An antibody approaching this site on a bacterial four-helix bundle protein faces a chemically mixed surface. Exposed aromatic rings sit beside acidic, basic and small polar side chains where a helix turns through a short loop, so the binder has to cover the rings without stranding the charges. The structures and binding changes described here are all predictions, not measurements.

The target: MAHLKLDELVVYRRSEELADHCWNLVWAWDSFARETVGRQLIRAADSIGANIAEGFGRASTADNQRFVRIARGSLYEVRHFLRRADARGLVGEREKKRLREITCELPRLLNGYLRSLKCASVVAEQGP

The starting antibody Fv: VH: QVQLQQSGADLVRPGASVKLSCTASGFGYKLYDMHWVKQRPEQGLEWIGRIDPYLPEIKYAPKFQDKATLTADTSSNTAYLQLSSLTSEDTAVYYCGRANALDSWGQGTTLTVSS VL: DIVMTQSQKLMSTSVGDRVSITCKASQIVDKYLAWYQQKPGQSPKPLIYLTSTQHTGVPDRFTGSGSGTDFTLTINNVQSDDLADYFCLQQGNNPYTFGAGTKLELK

The predicted pose of the binder on its target:
Amino acid sequence: MAHLKLDELVVYRRSEELADHCWNLVWAWDSFARETVGRQLIRAADSIGANIAEGFGRASTADNQRFVRIARGSLYEVRHFLRRADARGLVGEREKKRLREITCELPRLLNGYLRSLKCASVVAEQGP
Amino acid sequence: QVQLQQSGADLVRPGASVKLSCTASGFGYKLYDMHWVKQRPEQGLEWIGRIDPYLPEIKYAPKFQDKATLTADTSSNTAYLQLSSLTSEDTAVYYCGRANALDSWGQGTTLTVSS
Amino acid sequence: DIVMTQSQKLMSTSVGDRVSITCKASQIVDKYLAWYQQKPGQSPKPLIYLTSTQHTGVPDRFTGSGSGTDFTLTINNVQSDDLADYFCLQQGNNPYTFGAGTKLELK
Repeated sequence: MAHLKLDELVVYRRSEELADHCWNLVWAWDSFARETVGRQLIRAADSIGANIAEGFGRASTADNQRFVRIARGSLYEVRHFLRRADARGLVGEREKKRLREITCELPRLLNGYLRSLKCASVVAEQGP
Repeated sequence: QVQLQQSGADLVRPGASVKLSCTASGFGYKLYDMHWVKQRPEQGLEWIGRIDPYLPEIKYAPKFQDKATLTADTSSNTAYLQLSSLTSEDTAVYYCGRANALDSWGQGTTLTVSS
Repeated sequence: DIVMTQSQKLMSTSVGDRVSITCKASQIVDKYLAWYQQKPGQSPKPLIYLTSTQHTGVPDRFTGSGSGTDFTLTINNVQSDDLADYFCLQQGNNPYTFGAGTKLELK
């Protein structure tokens, strides 16, 4: 992970893609939906990338892993609010398909990133 | 699915006022934000403004600030466009459209202003 | 007001062709660009919003692209039912403004 830039992380780019899709979905709604379920969905979606970025900026691998786990929690929150939006007729069939693809891929990417940090953590924390 | 039903065609004299209506229906839907659009062959489509009784907020395009008045009755899910001091330039088809994406449009109301 | 320019007012095409309709904004409108279809005597029907997001029920052959000031609606595999006027709408700045339209006709 040395020399890797934040915007080169696949998991980070995919989290931004999910957040953009959620933004586009919510933007189209009426004002009531935007100010209720929409606000919660957008906050959760943006939190995924924000927590990946926070962890990336931390000095210790353990802190990084903690924030990546928080990002994973935010992903589950996104899935929750998407289910609530869908139940209320706010999600079209084409957007359901696209969001399913990303929300199924992103857990795998987050877990893979955590594993890569676990290996780096073992090496970095071995003292004299 | 939301359906928007607009009031019927109207023929009015110059100098009068008219109030056009747009009623939203559909399971579980309430009237929130509604846009109004004017269409003439030579000027095309022109956005008049938006009313949102939830926020609340009313915004007008500057061209229509002194011509149009947007109101809403949330109990009947009906939005209204009132046009005042009518001239021949107000002869047009007027549409309502809902939500930020304008994802549903009414059928249009033809207004004719003639002496 | 932001002026939306659709430089081609009329385009002739054939069934099965790929057609690109352009729209240029006089200022940056970010991604807040929509496309509408209108047939004679009918209200506008939404196709695309936020540059590239297809509205529910819109066939996959309609796609949107672009950024900033330059935007394109692409119709792949044109069908006879696609004979209509096509308008862009910017929602990046108040007031919202429409392009003058592009009429698509079949040869």

Numbering runs sequentially along each chain. At the outset, the heavy-chain loops meet the target from W27 to R34, while the light chain lies against target N24, W27 and A28 and reaches across to R94. Each round is compared with the parent, the best design up to that point.

The first round pairs heavy-chain Y32S with light-chain Q54L, and the result is a better predicted binder. The CDR-H1 tyrosine rests against target D30 and F32, whereas serine only grazes that loop. In CDR-L2, leucine keeps glutamine's packing on target R94 but cannot hydrogen bond to it. A close approach between heavy-chain D33 and target D30, both acidic, disappears, as does a hydrogen bond from light-chain T53 to target N24. Less crowding at the loop could help, but this round cannot separate the mutations. Both are carried forward.

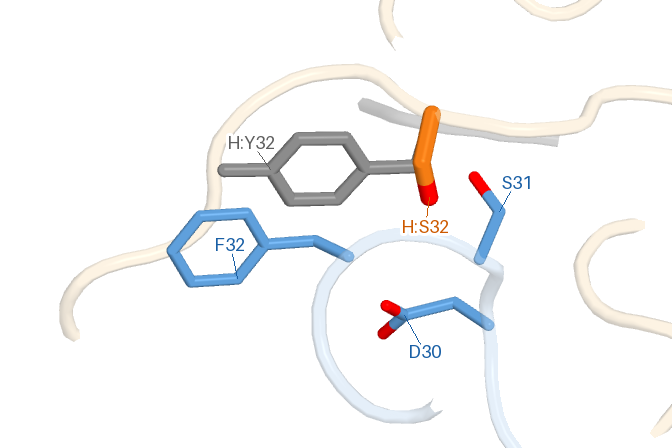
Heavy-chain Y32S beside target D30, S31 and F32, with the old side chain gray, the new one orange and target residues blue. Each close-up shows one of several predicted models, with close polar atoms joined by dashes; a bond that most other predictions lack is treated as absent in the text.

Heavy-chain L102I is computed to be favorable and joins the parent. Neither side chain at this CDR-H3 position makes steady contact with the target, and the two aspartates draw close again, so the contacts do not explain the gain. The β-branched isoleucine may influence how the loop sits.

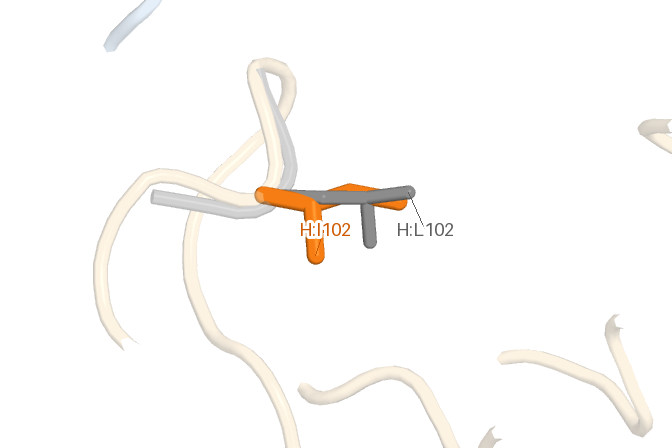
Heavy-chain L102I, with no target residue near enough to be drawn.

Light-chain L50F is predicted to diminish binding. Leucine in CDR-L2 nestles against target N24 and W27; phenylalanine keeps N24 but trades W27 for W23, and light-chain K31 loses its hydrogen bond to N24. The rigid ring seems to fit this space less well, and leucine stays.

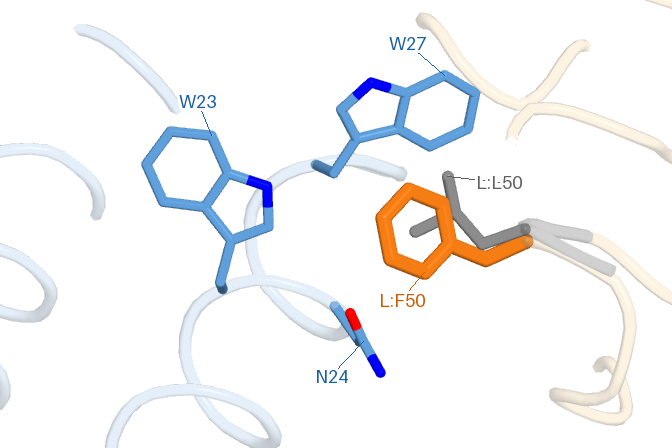
Light-chain L50F with target W23, N24 and W27.

Heavy-chain D33E leaves predicted binding about the same. The CDR-H1 aspartate forms a salt bridge with target R34, hydrogen bonds to the backbone of S31 and presses against the like-charged D30. Glutamate retains only the salt bridge. Either that pairing is what matters most, or relief from repulsion offsets the lost contacts. The parent keeps aspartate.

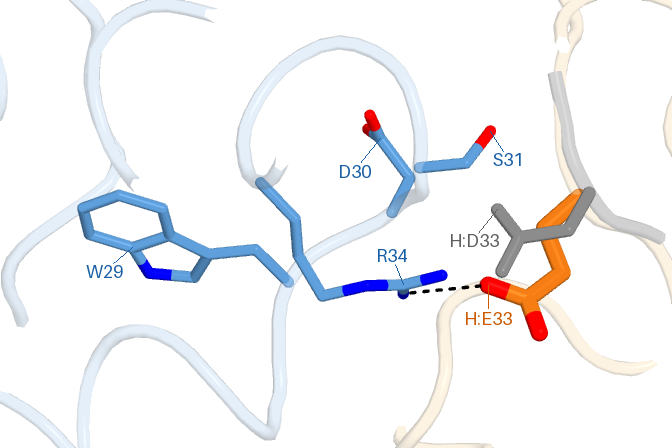
Heavy-chain D33E with target W29, D30, S31 and R34.

Light-chain Y49M is also computed to be roughly neutral and is not adopted. In the parent, this framework tyrosine covers target N24, W27 and A28 and hydrogen bonds to the N24 backbone. Methionine gives up N24 but still lies on W27 and A28, which suggests that nonpolar cover of those two is the position's main job.

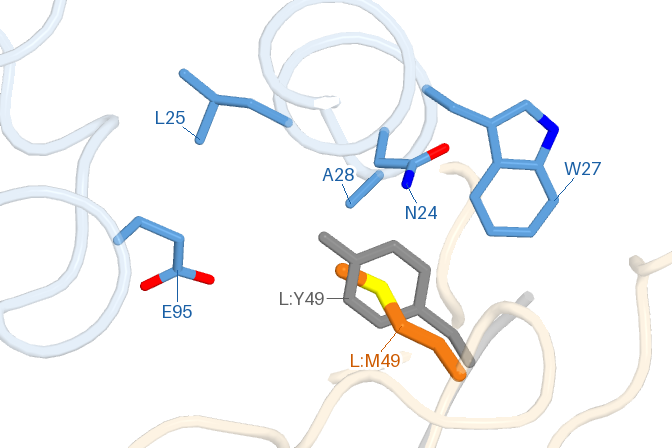
Light-chain Y49M with target N24, L25, W27, A28 and E95.

Combining heavy-chain N100E with light-chain L54N brings a large predicted loss, and both are discarded. The CDR-H3 asparagine hydrogen bonds to the backbone of target W27 and fits against W27, A28 and R34. Glutamate keeps only the W27 packing and a main-chain hydrogen bond to W29. Light-chain position 54 still touches target R94, but neighboring H55 loses its backbone hydrogen bond to that arginine, and heavy-chain Y54 leaves target E35. Replacing an amide with a carboxylate that cannot donate a hydrogen bond is a plausible cause, though the round isolates neither mutation.

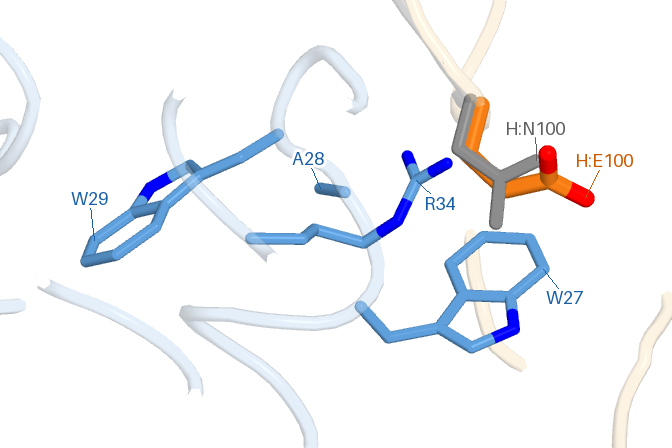
Heavy-chain N100E with target W27, A28, W29 and R34.

Heavy-chain S32R gives a poorer predicted binder. In the current parent, the serine hydrogen bonds to target D30. Arginine might be expected to pair with that acid, but it instead hydrogen bonds to target S31 and lies against S31 and F32. A short side chain appears better placed to meet D30, and serine remains.

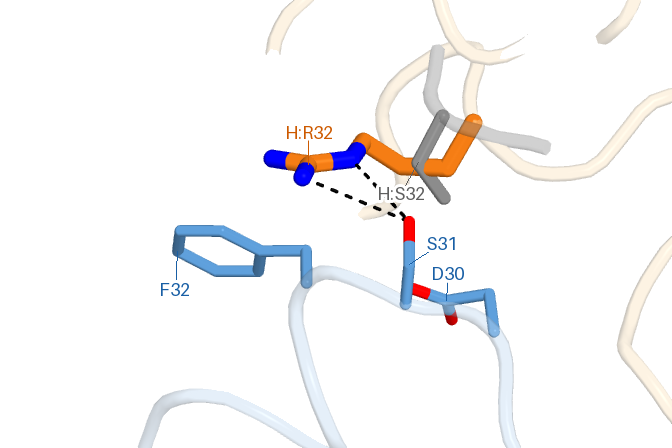
Heavy-chain S32R with target D30, S31 and F32.

With light-chain T56S, predicted binding hardly moves. The CDR-L2 threonine touches target G92, while serine, lacking the methyl group, hydrogen bonds to target E95 instead. The exchange looks even, and threonine is retained.

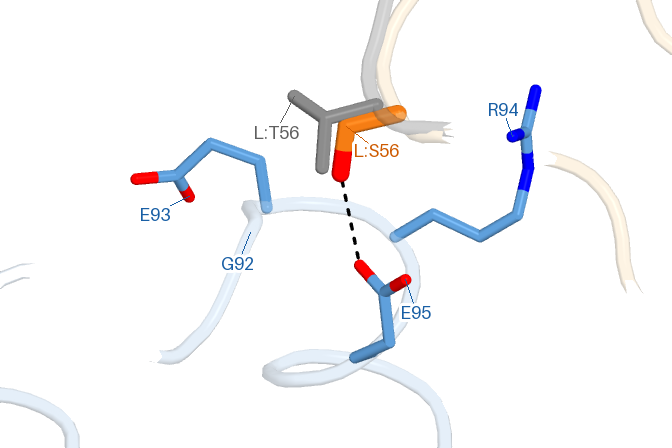
Light-chain T56S with target G92, E93, R94 and E95.

Light-chain L50Y is computed to be unfavorable and is set aside. Of leucine's two partners, target N24 and W27, tyrosine keeps only N24, and both light-chain K31 and Y49 lose their hydrogen bonds to that asparagine. Two aromatic replacements have now surrendered W27 and disturbed the bonding around N24, pointing to ring shape as the difficulty.

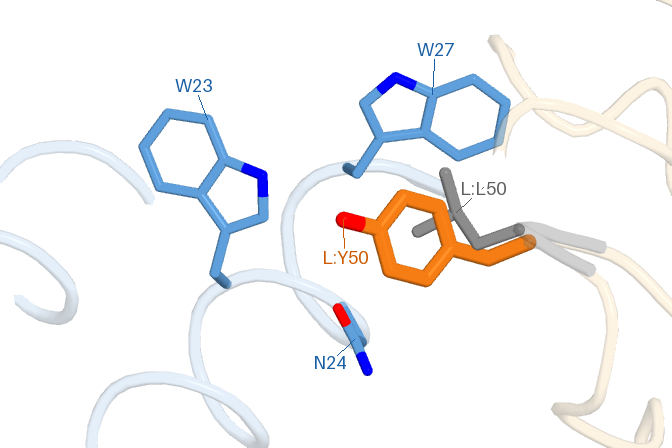
Light-chain L50Y with target W23, N24 and W27.

The reversion light-chain L54Q makes little predicted difference, so leucine stays. Both residues lie against target R94; glutamine restores the hydrogen bond to it, and heavy-chain Y54 picks up contact with target S31. This indifference suggests that the first round's gain came mainly from heavy-chain Y32S, although the parent has since acquired L102I.

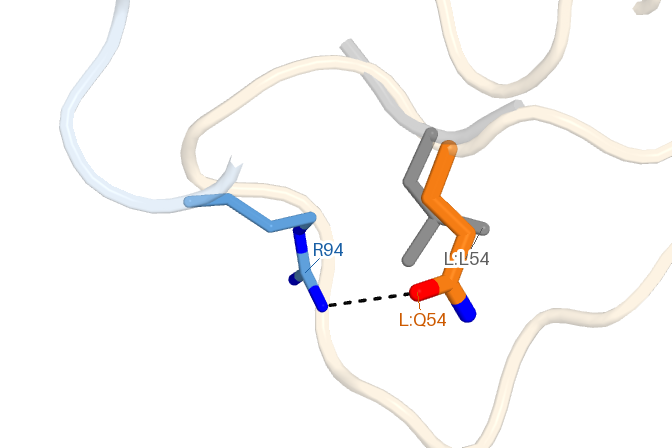
Light-chain L54Q with target R94.

Heavy-chain D33K is predicted to diminish binding sharply and is dropped. Aspartate's salt bridge to target R34 gives way to two positive charges side by side, and its contacts with D30 and S31 vanish. CDR-H3 loosens too: heavy-chain A99 leaves target D30, and heavy-chain N100 loses both its packing on R34 and its main-chain bond to W29. Since glutamate is tolerated here, the likely requirement is a negative charge facing R34.

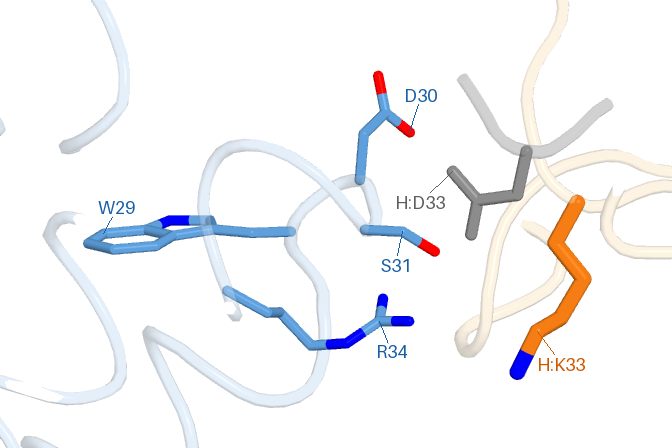
Heavy-chain D33K with target W29, D30, S31 and R34.

Heavy-chain D52H is a predicted loss and leaves the parent unchanged. The CDR-H2 aspartate hydrogen bonds to target S31, whereas histidine merely rests on it. Heavy-chain Y54 also comes away from target F32 and E35, and light-chain H55 loses its backbone bond to target R94. The imidazole probably takes up too much room to preserve the local geometry.

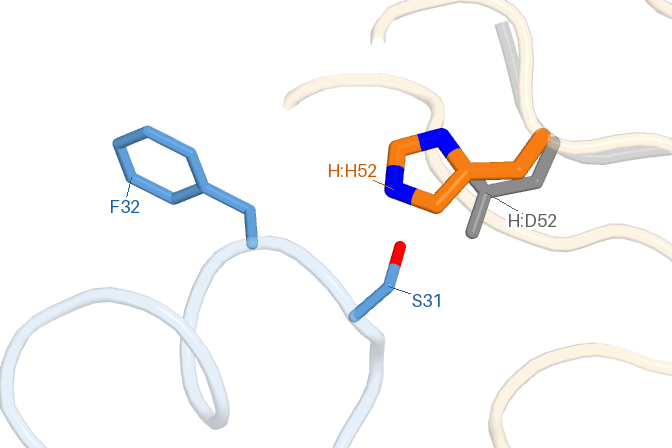
Heavy-chain D52H with target S31 and F32.

Light-chain Y32F is predicted to boost binding and is carried forward. Both rings stack against target W27 from CDR-L1, and the only added contact is between heavy-chain Y54 and target S31. The tyrosine hydroxyl makes no hydrogen bond to the target, so removing it may spare the cost of shielding a polar group from water.

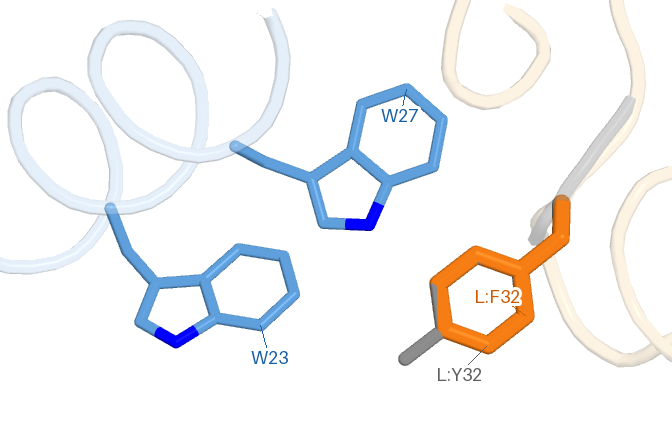
Light-chain Y32F with target W23 and W27.

Heavy-chain P56G together with heavy-chain D103N is computed to be about neutral, and neither is kept. Position 56 in CDR-H2 has no steady target contact as proline or glycine, and position 103 in CDR-H3 just brushes target A28 as either acid or amide. Both seem peripheral, though opposing effects could cancel.

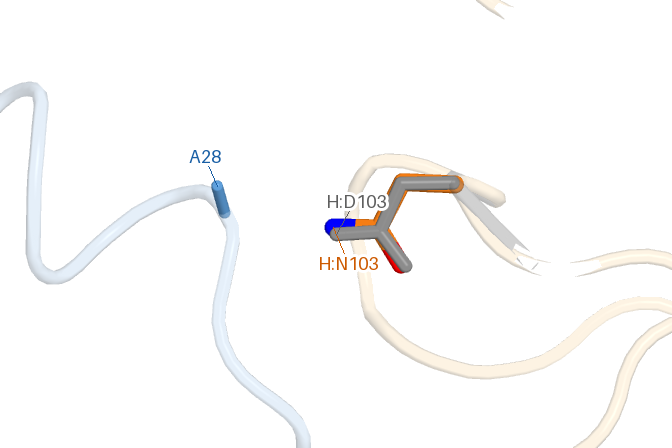
Heavy-chain D103N with target A28.

The best design overall carries heavy-chain Y32S and L102I with light-chain Q54L and Y32F. It is a far better predicted binder than the starting antibody, and its interface is modelled with confidence.

Its sequence: VH: QVQLQQSGADLVRPGASVKLSCTASGFGYKLSDMHWVKQRPEQGLEWIGRIDPYLPEIKYAPKFQDKATLTADTSSNTAYLQLSSLTSEDTAVYYCGRANAIDSWGQGTTLTVSS VL: DIVMTQSQKLMSTSVGDRVSITCKASQIVDKFLAWYQQKPGQSPKPLIYLTSTLHTGVPDRFTGSGSGTDFTLTINNVQSDDLADYFCLQQGNNPYTFGAGTKLELK

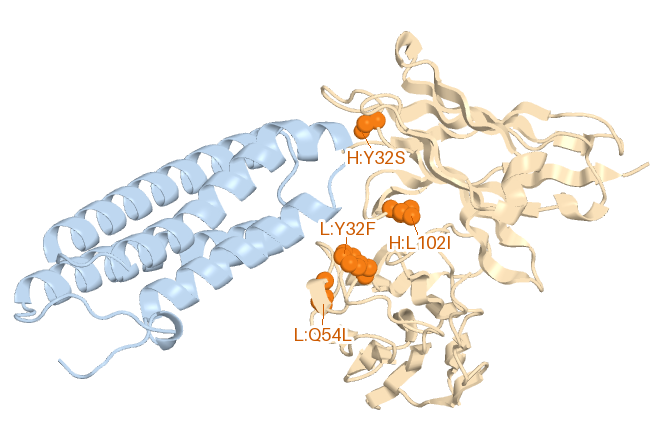
The whole final complex, with the target pale blue, the binder pale orange and side chains that differ from the start as orange spheres.

For this target, the predictions favor nonpolar cover around W27: phenylalanine at light-chain 32, leucine at light-chain 50, and tyrosine or methionine at light-chain 49. Along target D30 to R34, they favor compact polar partners, with heavy-chain S32 bonding to D30, heavy-chain D52 to S31, and an acid at heavy-chain 33 facing R34. Heavy-chain N100 appears worth preserving for its backbone hydrogen bonds, and isoleucine is preferred at heavy-chain 102. The salt bridges from heavy-chain R98 to target D30 and light-chain D60 to target R94 are present in both the starting and final models but go untested, while light-chain 54 and 56 allow some latitude. The predictions argue against aromatic rings at light-chain 50, bulky replacements at heavy-chain 32 or 52, and especially a positive charge at heavy-chain 33, next to target R34.